The target is a nuclease associated modular domain-containing protein, or possibly one domain of it.

Target sequence: MRVKIVKSPDRKKKFRAILEDGRTVDFGASGYSDYTKHKNPSRMRSYVLRHGGRVPKRTIAERDPERIHKMMLDVTSSDKEDWKKSGIDGAGFWSRWYLWGHPTFEGAKKIISKKFGLSFV

Starting minibinder: NKEAMELAYELLKTAYQIEDVMFEMEDKGISKESEKEYASLAKEFKKLKKEVEKLIEEPEEKDEEIEDKLKYALKKFKKVKEKVEKLEEKQ

A model of the two together, with the target as the first chain:
Amino acid sequence: MRVKIVKSPDRKKKFRAILEDGRTVDFGASGYSDYTKHKNPSRMRSYVLRHGGRVPKRTIAERDPERIHKMMLDVTSSDKEDWKKSGIDGAGFWSRWYLWGHPTFEGAKKIISKKFGLSFV
Amino acid sequence: NKEAMELAYELLKTAYQIEDVMFEMEDKGISKESEKEYASLAKEFKKLKKEVEKLIEEPEEKDEEIEDKLKYALKKFKKVKEKVEKLEEKQ
């Protein structure tokens, strides 16, 4: 499935995902930071935990930033949101992966493509 | 000790959740009305987190009260979380 990310026309949101089948998803509350801005793996882990991420105990205890980043890539389940391919029409999916999956947008796109088979245009 | 380890992970998880709320409040900017209460909660939280980290990482040998200490700390963390979340709702 092809997807395009554009600036959201809703000023309260950062981005809009436009899915190939015509669905749109506005995501990322304006005025708040995200992983692409602060680039801090510990803050990313805190966000994921607050949004219900099923984070393993050893990942919760990890202190090395590079290890935190790598280990958190495997946190694909949430008690509050759908972060799997079935959730691509939800804001929680796009926030988790596009804003909180990698410290760069290009890296986030690569993660999403690899994990879920989506193609960015 | 499984019970102490479970409590330790719940404490760390709760601490990170409190931190995320505080990060979001700081991103938006702390209102003048909330500055004093926020500073007090942030100071209390930092003190509690430091005490918990010492309990988890540097346990005294044969600390028979470790589970009770961790349970009490968790109770304190949950109160701080409630207060910070309520303060966030006000602004």

All structures and binding outcomes here are computational predictions, and none has been measured.

What does Val21→Asn + Glu24→Leu do to the binder? On its first helix, Val21 rests against the target's Arg50, while Glu24 forms a salt bridge with that arginine and touches the target's Tyr32. Predicted binding is about the same, so the starting design remains the parent sequence. Asn21 finds no steady partner, and Leu24 keeps only the Tyr32 contact. The salt bridge seems dispensable in this pairing.

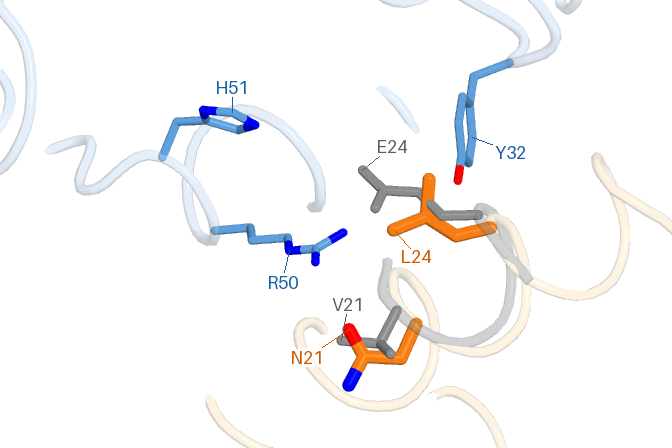
Val21→Asn + Glu24→Leu near the target's Tyr32, Arg50 and His51, with old side chains in gray, new ones in orange and target residues in blue. In every panel, a dashed line is a polar contact in that particular model; the discussion ignores those that don't recur across predictions.

How does Tyr16→Asn + Asp27→Ala fare? Also on the first helix, Tyr16 lies against the target's Arg45, Ser46, Leu49 and Ile60, hydrogen bonding to Arg45 and the Ile60 backbone. Asp27 pairs with the target's Arg43 and hydrogen bonds to its Ser33 backbone. The modelled interaction gets much weaker, with no reliable binding pose. Losing either the broad ring or the charge pair could be responsible.

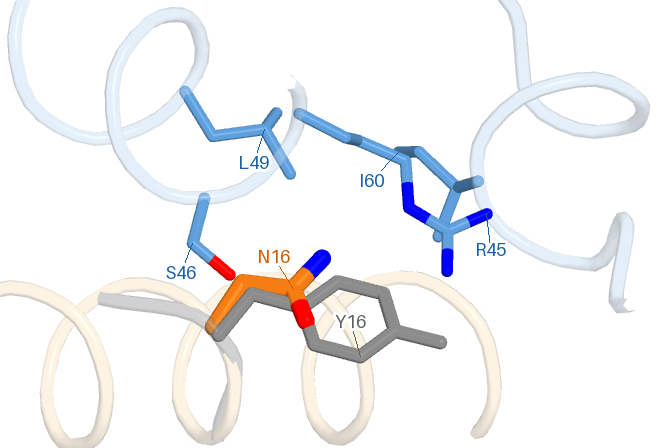
Tyr16→Asn, overlaid on the parent's pose, with the target's Arg45, Ser46, Leu49 and Ile60.

What about Asp20→Glu + Phe23→Leu? The binder's Asp20 sits against the target's Ser46 and Tyr47 and forms a salt bridge with Arg50, while Phe23 leans on the target's Arg43. Predicted binding is weaker. Glu20 switches its salt bridge to Arg43, which Leu23 still touches. The longer acid may fit poorly, or leucine may cover the arginine less well than a flat ring does.

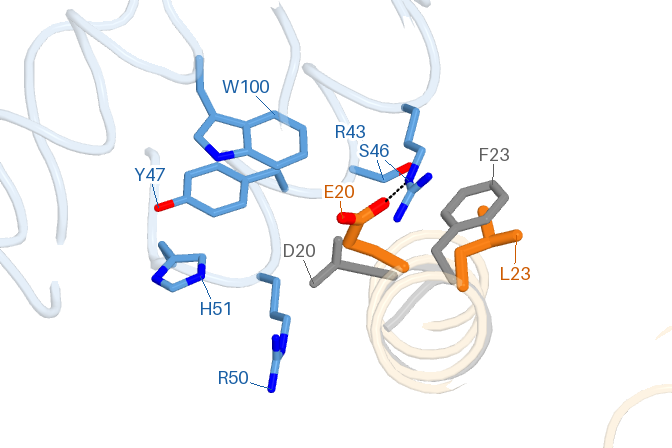
Asp20→Glu + Phe23→Leu among the target's Arg43, Ser46, Tyr47, Arg50, His51 and Trp100.

What happens with Val21→Gln alone? The binder's valine offers a small nonpolar surface to the target's Arg50. The mutation is predicted to destabilize the complex severely, and the binder's placement becomes uncertain. Since asparagine was tolerated here alongside Leu24, polarity alone is an unlikely cause, and the contacts leave the drop unexplained.

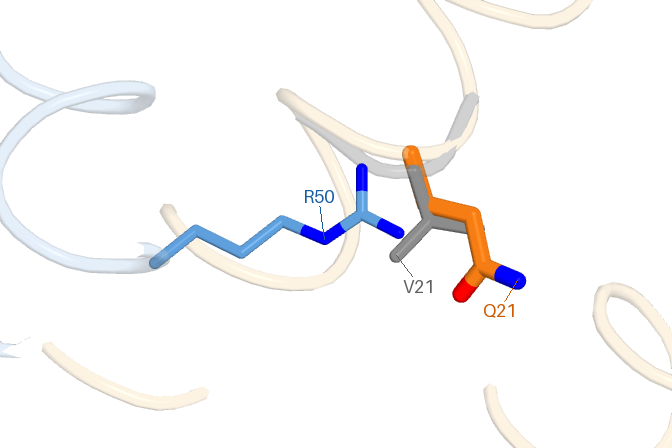
Val21→Gln beside the target's Arg50.

How does Tyr16→Ile compare with the parent sequence? The binder's tyrosine supplies both packing and hydrogen bonds in the patch around the target's Arg45 and Ile60. This variant underperforms in silico. Isoleucine touches the same target residues but makes none of the hydrogen bonds, and the binder's Leu12 slips from the target's Ile60 to Ala61. Nonpolar contact alone apparently cannot replace a long ring with a polar tip.

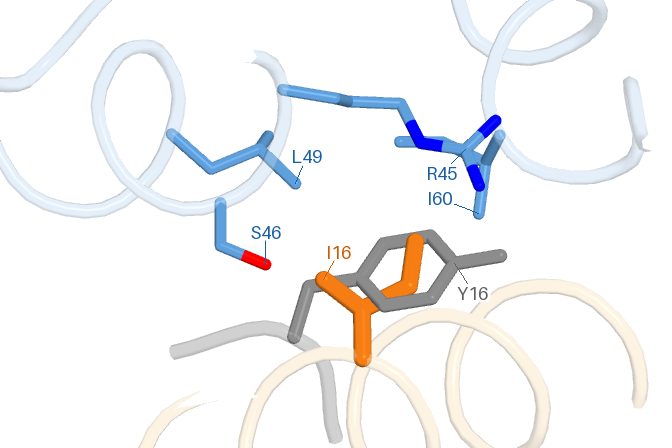
Tyr16→Ile with the target's Arg45, Ser46, Leu49 and Ile60.

What follows from Glu88→Pro? Near the end of the binder's third helix, Glu88 forms a salt bridge with the target's Arg50. The variant is expected to be a far weaker binder, and no dependable pose emerges. Proline removes the charge, but it also lacks the backbone hydrogen that a helix needs, so the damage may be structural.

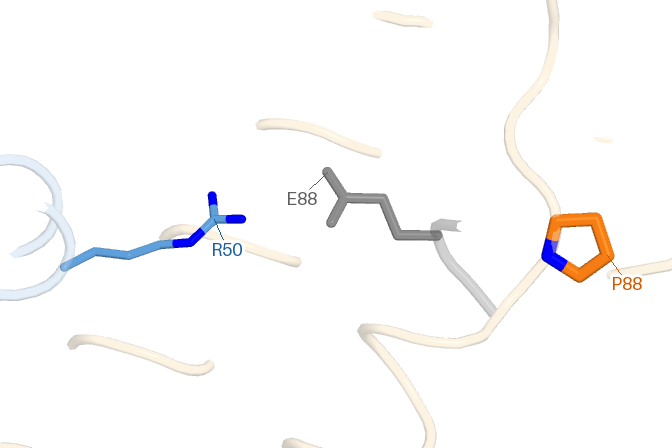
Glu88→Pro, overlaid on the parent's pose, near the target's Arg50.

Where does Gln17→Ala + Lys28→Leu lead? On the binder's first helix, Gln17 touches the target's Leu49 and Arg50, and Lys28 lies against its Tyr32. The modelled interaction gets weaker, and the pose is too uncertain for contacts to be read. Alanine may be too short at position 17, though the two mutations cannot be separated.

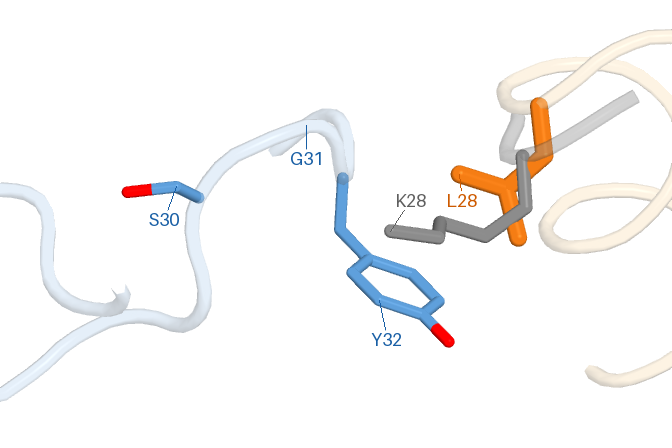
Lys28→Leu with the target's Ser30, Gly31 and Tyr32.

And Gln17→Ser by itself? The binder's glutamine is long enough to reach both Leu49 and Arg50 on the target. Predicted binding is weaker. Serine loses Leu49 and only grazes Arg50, which suggests that this position needs reach as well as any polarity.

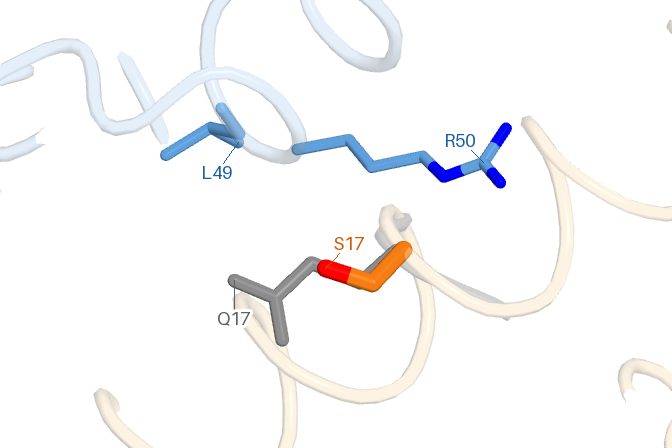
Gln17→Ser beside the target's Leu49 and Arg50.

What is the effect of Asp20→Ala? The binder's aspartate lies against the target's Ser46 and Tyr47, its charge paired with Arg50. The mutation is predicted to stabilize the complex, and this variant becomes the parent sequence. Ala20 still touches Ser46 and Arg50, and the binder's Asp27 picks up contact with the target's Tyr32. Stripping water from a carboxylate in such close quarters may cost more than the salt bridge repays, whereas alanine is compact and favors a helix.

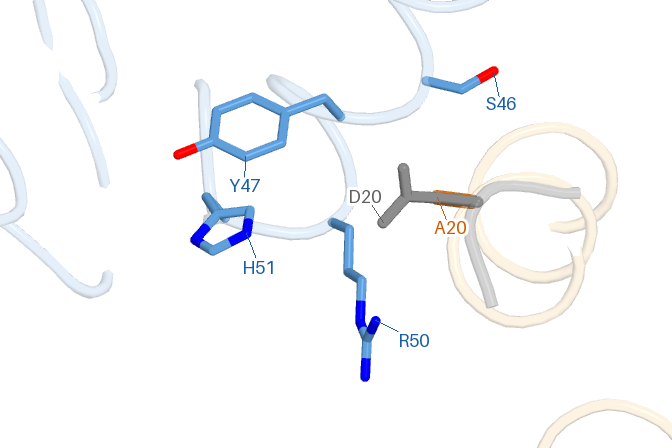
Asp20→Ala among the target's Ser46, Tyr47, Arg50 and His51.

How does the new parent respond to Tyr16→Ser? Its tyrosine still spans the target's Arg45, Ser46, Leu49 and Ile60, with a hydrogen bond to Arg45. Predicted binding is much weaker. Ser16 contacts only Ser46, while the binder's Leu12 and Gln17 let go of the target's Ile60 and Leu49, respectively. A hydroxyl without the ring probably leaves the patch unfilled and its neighbors unsupported.

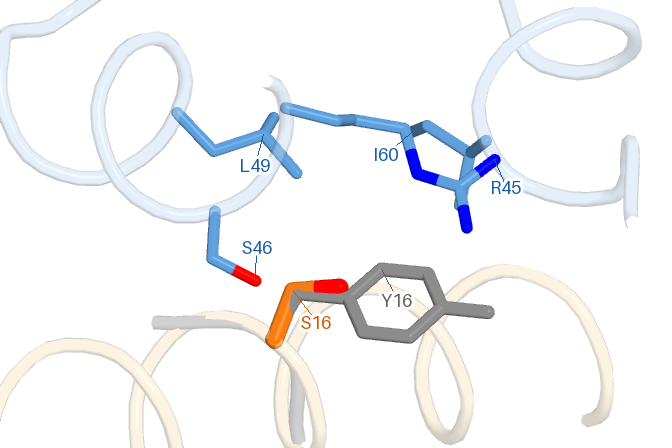
Tyr16→Ser with the target's Arg45, Ser46, Leu49 and Ile60.

What comes of Lys13→Ala? This lysine on the binder's first helix rests against the target's Leu49. The modelled interaction is essentially unchanged, and the parent sequence stays. Alanine just brushes Leu49 and Ile60, so the lysine's contact seems to contribute little.

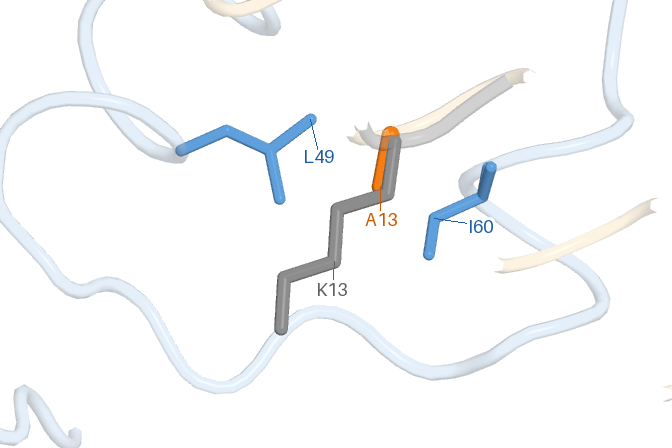
Lys13→Ala near the target's Leu49 and Ile60.

How does Phe23→Tyr + Glu88→Phe turn out? The binder's Phe23 lies on the target's Arg43, and Glu88 pairs with its Arg50. The variant outperforms in silico, and both mutations are carried forward. Tyr23 stays on Arg43, while Phe88 trades the salt bridge for packing against the target's Tyr32. The binder's Lys28 also gains contact with the target's Gly31 and a hydrogen bond to its Ser30 backbone. Added aromatic contact is a plausible reason, but neither mutation is tested alone.

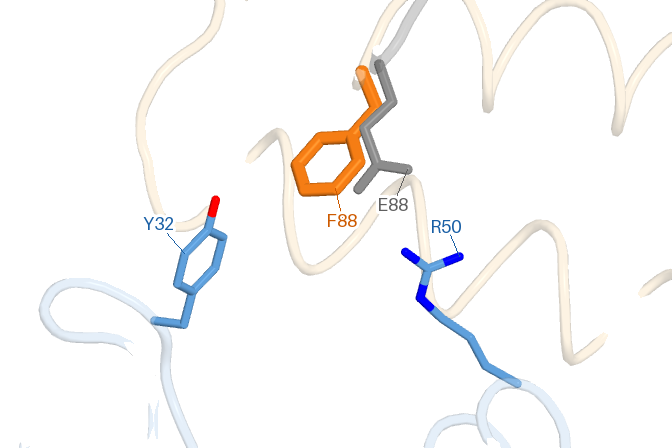
Glu88→Phe with the target's Tyr32 and Arg50.

What does Tyr23→Val + Lys28→His bring? The binder's Tyr23 covers the target's Arg43, and Lys28 runs along the target loop from Ser30 to Tyr32. The variant is expected to be a much weaker binder and has no trustworthy pose. Valine lacks a flat face for the arginine and is less suited to a helix, though a poor fit of histidine against the loop could also contribute.

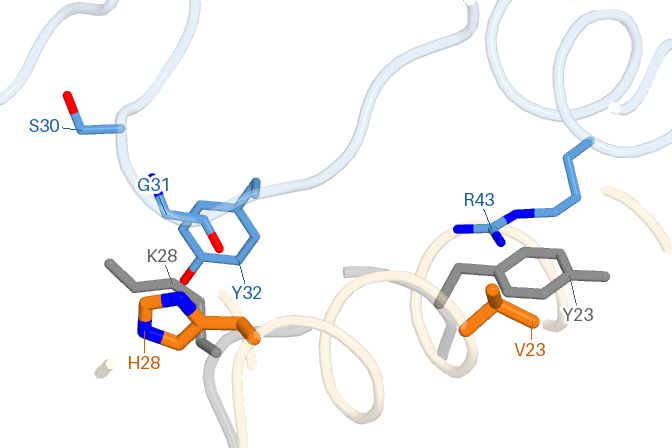
Tyr23→Val + Lys28→His with the target's Ser30, Gly31, Tyr32 and Arg43.

What about Val21→Ile + Lys28→Ile? The binder's Val21 touches the target's Arg50, while Lys28 contacts its Gly31 and Tyr32 and hydrogen bonds to the Ser30 backbone. Predicted binding is stronger, and the pair joins the parent sequence. Ile21 remains on Arg50, and Ile28 keeps only Tyr32. Nonpolar packing on the arginine's stalk and the tyrosine's ring may outweigh the lost hydrogen bond, although each mutation's share is unknown.

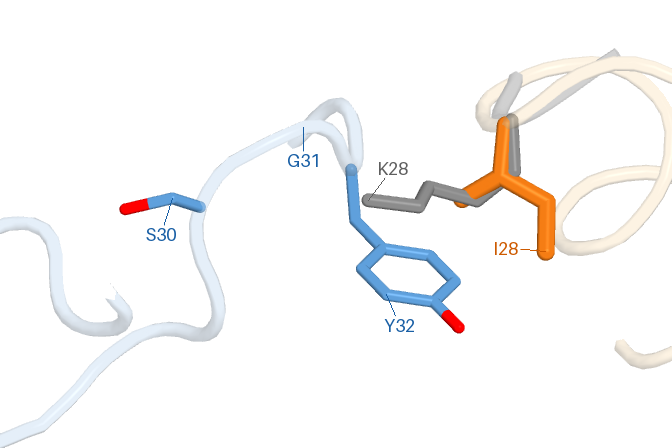
Lys28→Ile beside the target's Ser30, Gly31 and Tyr32.

How does Glu35→Ala + Val80→Ile play out? These residues sit on the binder's second and third helices, and neither has a steady contact with the target. Predicted binding holds about level, so the mutations are not kept. The new side chains also stay clear of the target, which likely explains the lack of effect.

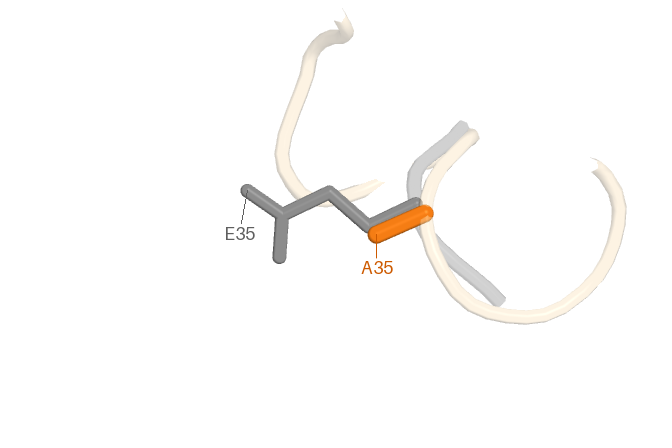
Glu35→Ala, with no target residue close enough to be drawn.

What is the result of Tyr16→Leu + Ile21→Arg? The binder's Tyr16 fills its patch and hydrogen bonds to the target's Arg45, while Ile21 rests on Arg50. The modelled interaction gets far weaker. Leucine keeps the packing partners but loses the Arg45 bond, and Arg21 brings a positive charge close to Arg50. The binder's Tyr9 and Gln17 also lose hydrogen bonds to the target's backbone. Charge repulsion and the missing tyrosine may both play a part.

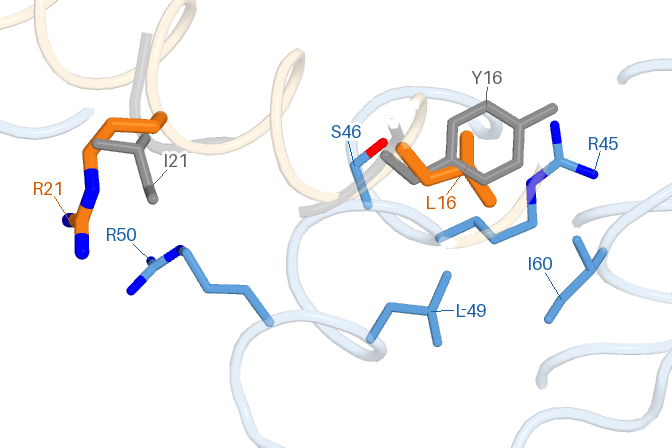
Tyr16→Leu + Ile21→Arg with the target's Arg45, Ser46, Leu49, Arg50 and Ile60.

The best design overall carries Asp20→Ala + Val21→Ile + Phe23→Tyr + Lys28→Ile + Glu88→Phe. It has a confidently modelled interface and is expected to be a much stronger binder than the starting design.

Final sequence: NKEAMELAYELLKTAYQIEAIMYEMEDIGISKESEKEYASLAKEFKKLKKEVEKLIEEPEEKDEEIEDKLKYALKKFKKVKEKVEKLFEKQ

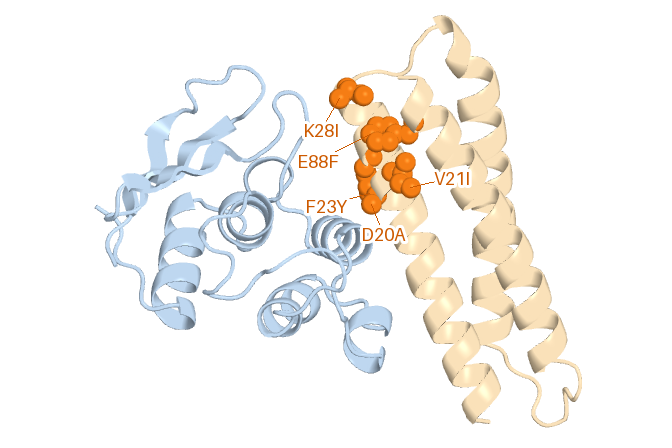
The whole final complex, with the target in pale blue, the binder in pale orange and side chains that differ from the start as orange spheres.

For this target, the predictions favor an interface carried mainly by the binder's first helix. They favor tyrosine at position 16, spanning the target's Arg45, Ser46, Leu49 and Ile60, a side chain with glutamine's reach at 17 for Leu49, and a small alanine at 20 against Ser46 and Arg50. With support only from paired mutations, they also favor an aromatic ring at 23 on the target's Arg43, isoleucine at 21 on Arg50, and nonpolar side chains at 28 and 88 on Tyr32.

The best model retains salt bridges from the binder's Glu24, Asp27 and Glu57 to the target's Arg50, Arg43 and Arg63, respectively, and packs Tyr9 and Leu12 on the target's Ile60, though none of these is tested alone. The predictions argue against replacing Tyr16, shortening Gln17, putting glutamine or probably arginine at 21, and placing proline at 88. Although the site is rich in arginine, more acid is not automatically favored: around Arg50, the designs that are predicted to bind best give up some salt bridges and rely on close packing.